The target is guanylate kinase from Trichodesmium erythraeum.

Target sequence: MQTGKLIVLTGPSGVGKGTLLSCLLHRHPGLAFSVSVTTRSPRPGEVEGKSYFFVDHDQFREMIESEELLEWAEYAGNFYGTPRVPVIENIEQGRSMILEIELQGARQIQRTFPDALRIFILPPSMAELEERLWGRGQDSEEAITKRLQRATEELEAATEFDIQLVNDSIEDTLQNLDKILFHFRE

Starting minibinder sequence: MIMEKLIKQAEIIVEKTKSSEDKNFAGNLIKLGVRVIEEGEAIDPIMIEMIKKDVKKLEKNLQ

All structures and binding outcomes described here come from computational prediction, and none has been measured.

## Trial 1: Positions 34, 38 and 47

With V34→T + E38→Q + M47→Q introduced, the predicted affinity of the binder for the target holds roughly steady. The starting design cannot be placed on the target with confidence, so there are no earlier contacts to compare. In the variant, Q38 in helix 2 hydrogen-bonds to target Y52, while Q47 in helix 3 hydrogen-bonds to target S22 and the backbone of G18. Binder T34 finds no consistent partner. These polar contacts bring no clear advantage, and the starting design remains the running best.

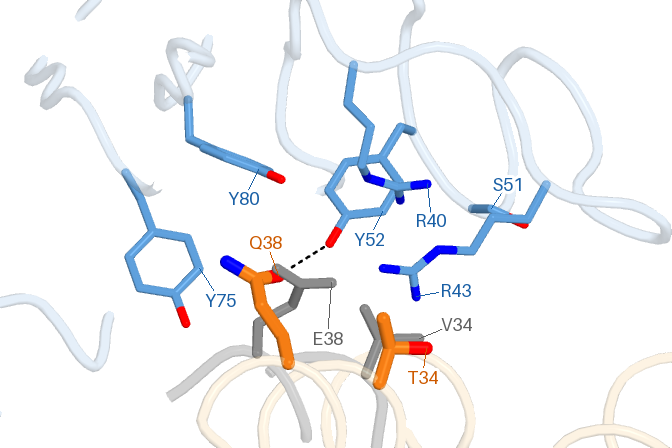
Binder mutations V34→T + E38→Q are shown with old side chains in gray, new ones in orange, and target R40, R43, S51, Y52, Y75 and Y80 in blue. These views use one predicted model apiece and draw its polar contacts as dashes; some don't hold up in repeat predictions, and the text doesn't count them.

## Trial 2: Position 28

The predicted effect of N28→F on binding is negative. A large aromatic ring replaces a small amide in helix 2, but neither design adopts a reliable pose, so contacts cannot explain the decline. The mutation is dropped.

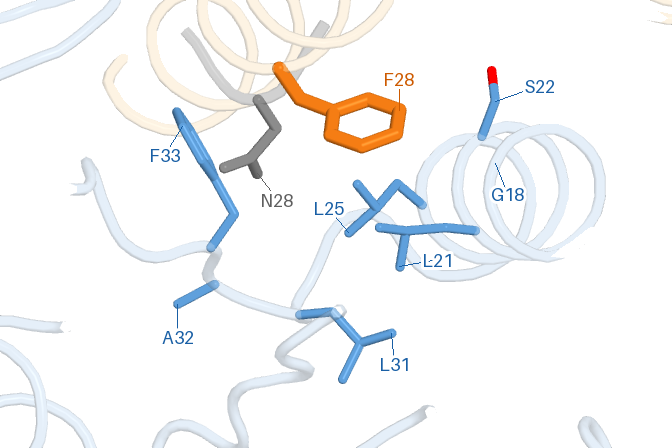
Binder N28→F is shown with target G18, L21, S22, L25, L31, A32 and F33.

## Trial 3: Position 42

Next to the running best, the A42→N variant is predicted to bind the target less well. The mutation puts a larger, polar side chain in the loop between helices 2 and 3. Placement on the target stays uncertain, leaving the cause unclear, and A42 is retained.

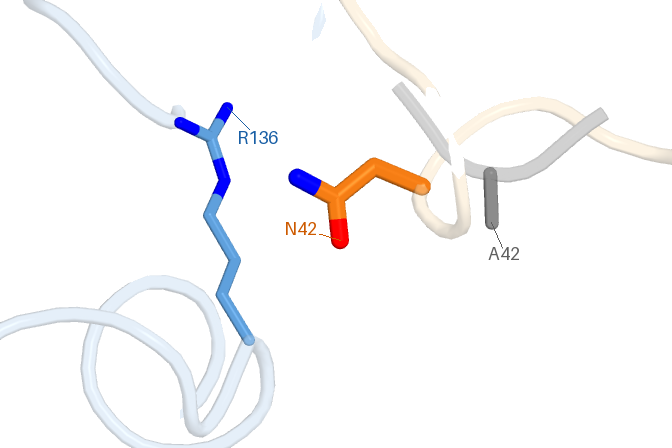
Binder A42→N is shown with target R136, the old binder overlaid on the new pose.

## Trial 4: Position 35

The binder carrying R35→W far outperforms the running best in predicted binding. A defined pose now emerges, in which W35, in helix 2, packs against target K17, G18, L21 and E100 and hydrogen-bonds to E100. Tryptophan probably suits this site because its broad ring covers nonpolar surface while its ring NH serves the carboxylate. The flexible, positive arginine may also have been poorly matched to target K17. This variant becomes the running best.

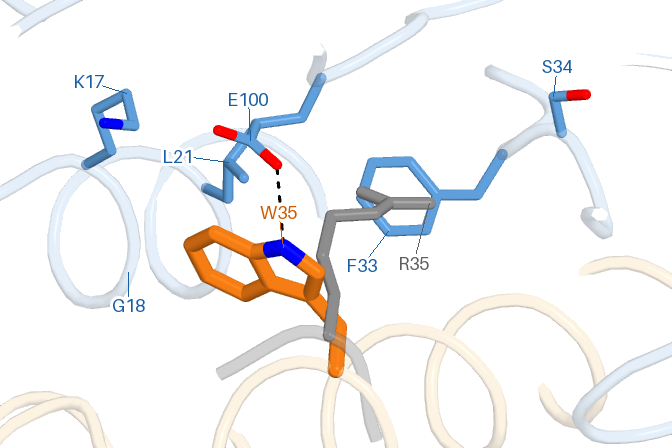
Binder R35→W is shown with target K17, G18, L21, F33, S34 and E100.

## Trial 5: Position 28

N28→M is predicted to be strongly unfavorable for binding. In the running best, N28 rests against target L25, A32 and F33 and hydrogen-bonds to the backbone of L31 and F33. With methionine, the binder no longer docks convincingly. Like phenylalanine, methionine is bulkier and cannot supply those hydrogen bonds, suggesting that this site calls for a compact polar group. N28 stays.

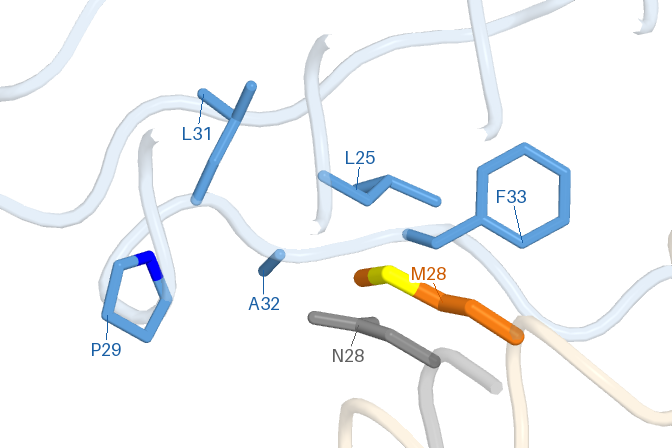
Binder N28→M is shown with target L25, P29, L31, A32 and F33.

## Trial 6: Position 34

With V34→N introduced, the predicted affinity falls sharply. V34, in helix 2, packs against target S51 and Y52, whereas the variant has no dependable pose. An amide is probably a poor substitute for a branched, nonpolar side chain against the tyrosine, and asparagine also favors helices only weakly. Valine is kept.

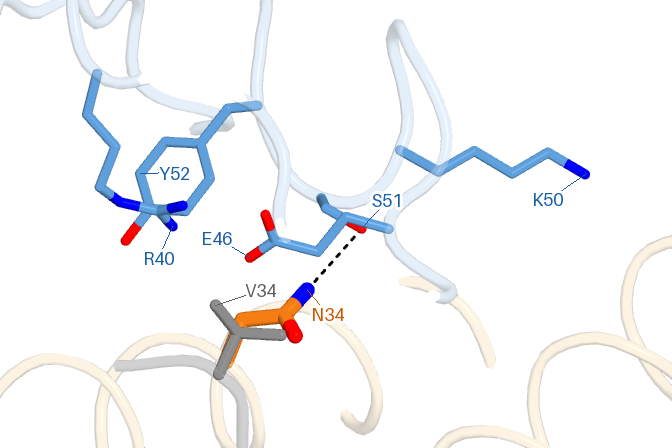
Binder V34→N is shown with target R40, E46, K50, S51 and Y52.

## Trial 7: Position 24

The effect of N24→P on modelled binding is strongly negative. N24 lies against target R95, and with proline the whole placement becomes uncertain. Proline lacks a backbone NH and may distort helix 2, which carries W35 and N28 into the interface. The running best is unchanged.

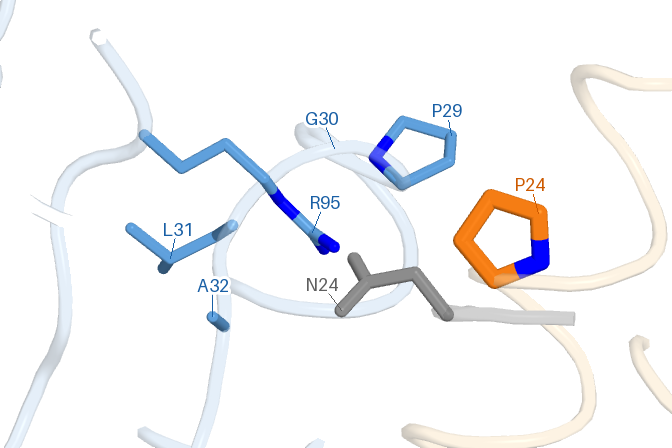
Binder N24→P is shown with target P29, G30, L31, A32 and R95.

## Trial 8: Positions 20, 25 and 47

Compared with the running best, the S20→P + F25→H + M47→L variant is expected to bind far worse. Beforehand, S20 in helix 2 has no persistent target contact, F25 packs against target L25 and P29, and M47 in helix 3 lies against target G18. Afterward, no reliable pose remains. Branched leucine might fit against the glycine less well than flexible methionine, but this trial cannot separate the three mutations. The set is discarded.

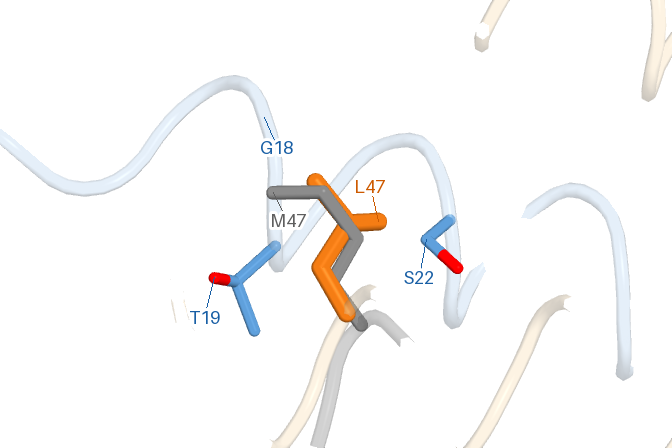
Binder M47→L is shown with target G18, T19 and S22.

## Trial 9: Position 24

Carrying N24→L, the binder underperforms the running best in predicted binding. The side chain trades its contact with target R95 for one with G30, and binder K53 loses its packing against target H26. Leucine is well suited to helices, so the decline suggests that the polar amide itself is useful beside this target loop. N24 is retained.

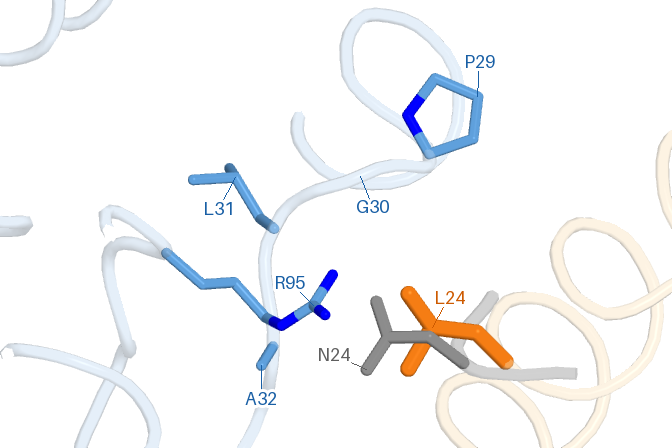
Binder N24→L is shown with target P29, G30, L31, A32 and R95.

## Trial 10: Position 25

F25→D is highly unfavorable for binding in the prediction. The phenylalanine ring covers target L25 and P29, while the aspartate variant cannot be confidently positioned. A short, charged side chain would leave this nonpolar patch uncovered and be costly to bury, which plausibly explains the loss. The mutation is not carried forward.

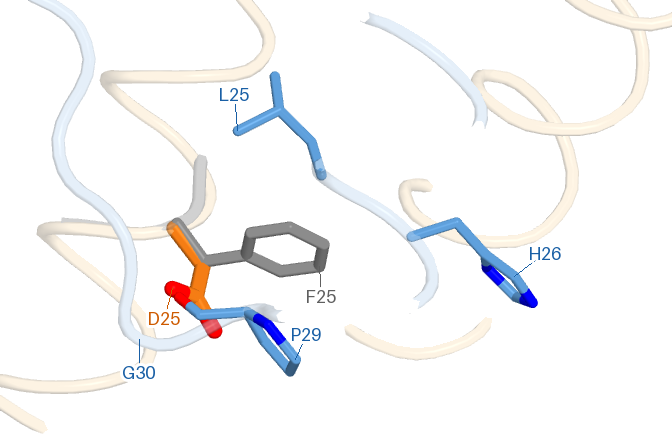
Binder F25→D is shown with target L25, H26, P29 and G30, the variant overlaid on the earlier design's pose.

## Trial 11: Position 38

With E38→Y in place, the computed affinity falls. E38 forms salt bridges with target R40 and R43 and hydrogen-bonds to Y80. Tyrosine instead packs against target R43 and hydrogen-bonds to the backbone of P44, and binder W35 loses contact with target K17. A neutral ring probably cannot make up for the lost charge pairing with the arginines, so glutamate stays.

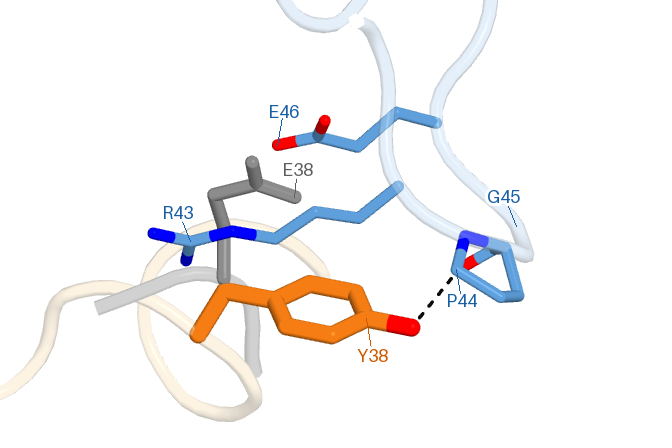
Binder E38→Y is shown with target R43, P44, G45 and E46, the old binder overlaid on the new pose.

## Trial 12: Position 28

The predicted effect of N28→S on binding is positive. Serine preserves the packing against target L25 and the hydrogen bond to the F33 backbone, while giving up the other contacts of asparagine. Elsewhere, binder E38 shifts its packing from target R40 to Y52, and binder K53 loses contact with target H26. The contacts alone do not explain the gain, but together with the phenylalanine and methionine results, it suggests a tight site that accommodates a small hydroxyl more easily. This variant becomes the running best.

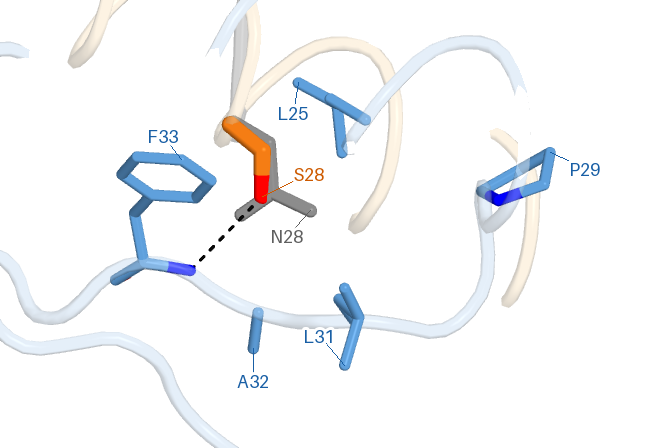
Binder N28→S is shown with target L25, P29, L31, A32 and F33.

## Trial 13: Positions 20, 25 and 40

Next to the running best, the S20→P + F25→H + G40→D variant is predicted to bind better. P20, like the serine before it, has no lasting target contact, and H25 takes over the packing of phenylalanine against target L25 and P29. In the binder's loop, G40 only grazes target R136, whereas D40 hydrogen-bonds to it through its own backbone and forms a salt bridge with target R147. Binder N24 gains a hydrogen bond to the backbone of target G30, while binder S28 and E38 gain packing against target F33 and Y80, respectively.

No single mutation can be credited, and all three enter the running best. Their success casts suspicion on M47→L in trial 8, although that variant also lacked S28 and D40.

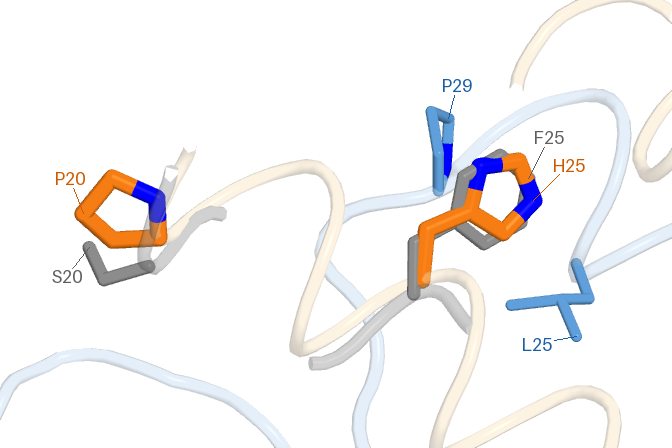
Binder S20→P + F25→H is shown with target L25 and P29.

## Trial 14: Position 50

The binder with M50→A falls short of the running best in modelled binding. M50 reaches from helix 3 across target S22, C23 and H26, but alanine touches only H26. Binder L32 also loses contact with target F33, and binder E38 leaves target Y80 and approaches the like-charged E46. New contacts between binder E11 and target K50 do not compensate. The long side chain appears to help seat the binder, and methionine is kept.

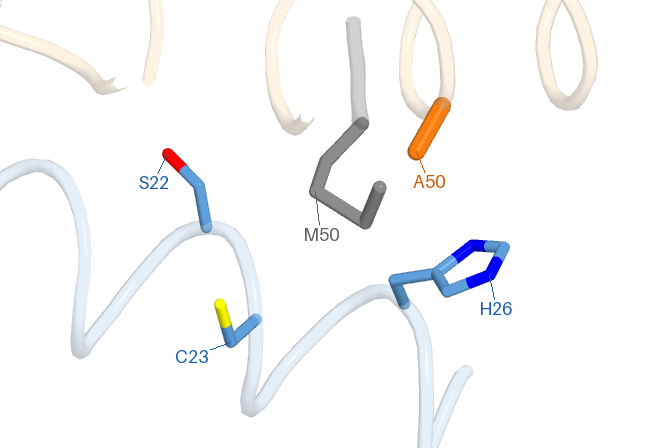
Binder M50→A is shown with target S22, C23 and H26.

## Trial 15: Position 40

D40→H is predicted to be about neutral for binding. Histidine gives up the hydrogen bond to target R136 and the salt bridge with R147, which it merely brushes, while binder E11 gains packing against target K50. The salt bridge therefore seems dispensable, a further reason not to assign the gain in trial 13 to it. D40 remains.

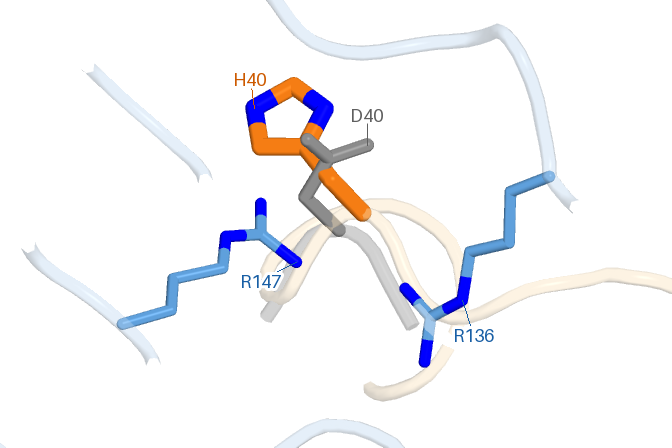
Binder D40→H is shown with target R136 and R147.

## The final design and the target's preferences

The best design overall is that of trial 13, carrying S20→P + F25→H + N28→S + R35→W + G40→D. It has a confidently modelled interface and is predicted to bind far better than the starting design.

Final sequence: MIMEKLIKQAEIIVEKTKSPEDKNHAGSLIKLGVWVIEEDEAIDPIMIEMIKKDVKKLEKNLQ

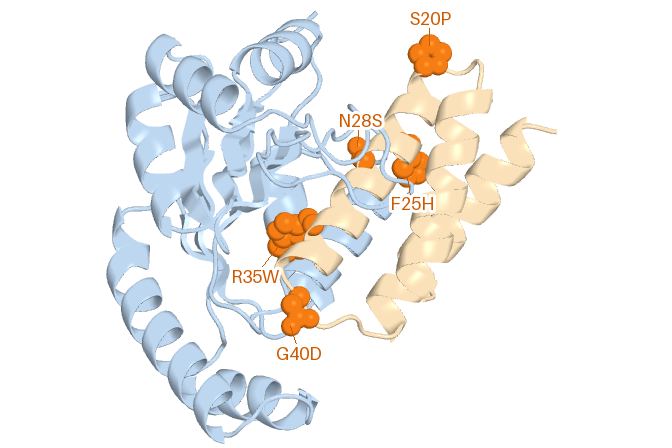
The final complex is shown with the target in pale blue, the binder in pale orange, and side chains that differ from the start as orange spheres.

The predictions favor an interface built on binder helix 2. They call for tryptophan at position 35 against target K17, G18 and E100, and for a small polar residue at 28, best of all serine, bonding to the backbone of target L31 and F33. They also favor glutamate at 38 for target R40 and R43, valine at 34 against target Y52, a ring at 25 over target L25 and P29, and asparagine at 24 beside the target's P29–L31 loop. Helix 3 adds packing along the target helix from G18 to H26, with support for methionine at 50 and, less certainly, at 47. Binder position 40 accepts either aspartate or histidine.

The binder substitutions that the predictions disfavor are bulky nonpolar residues at 28, proline or leucine at 24, aspartate at 25, asparagine at 34, tyrosine at 38 and shortening to alanine at 50, along with asparagine at 42, which was tested only before a reliable pose emerged.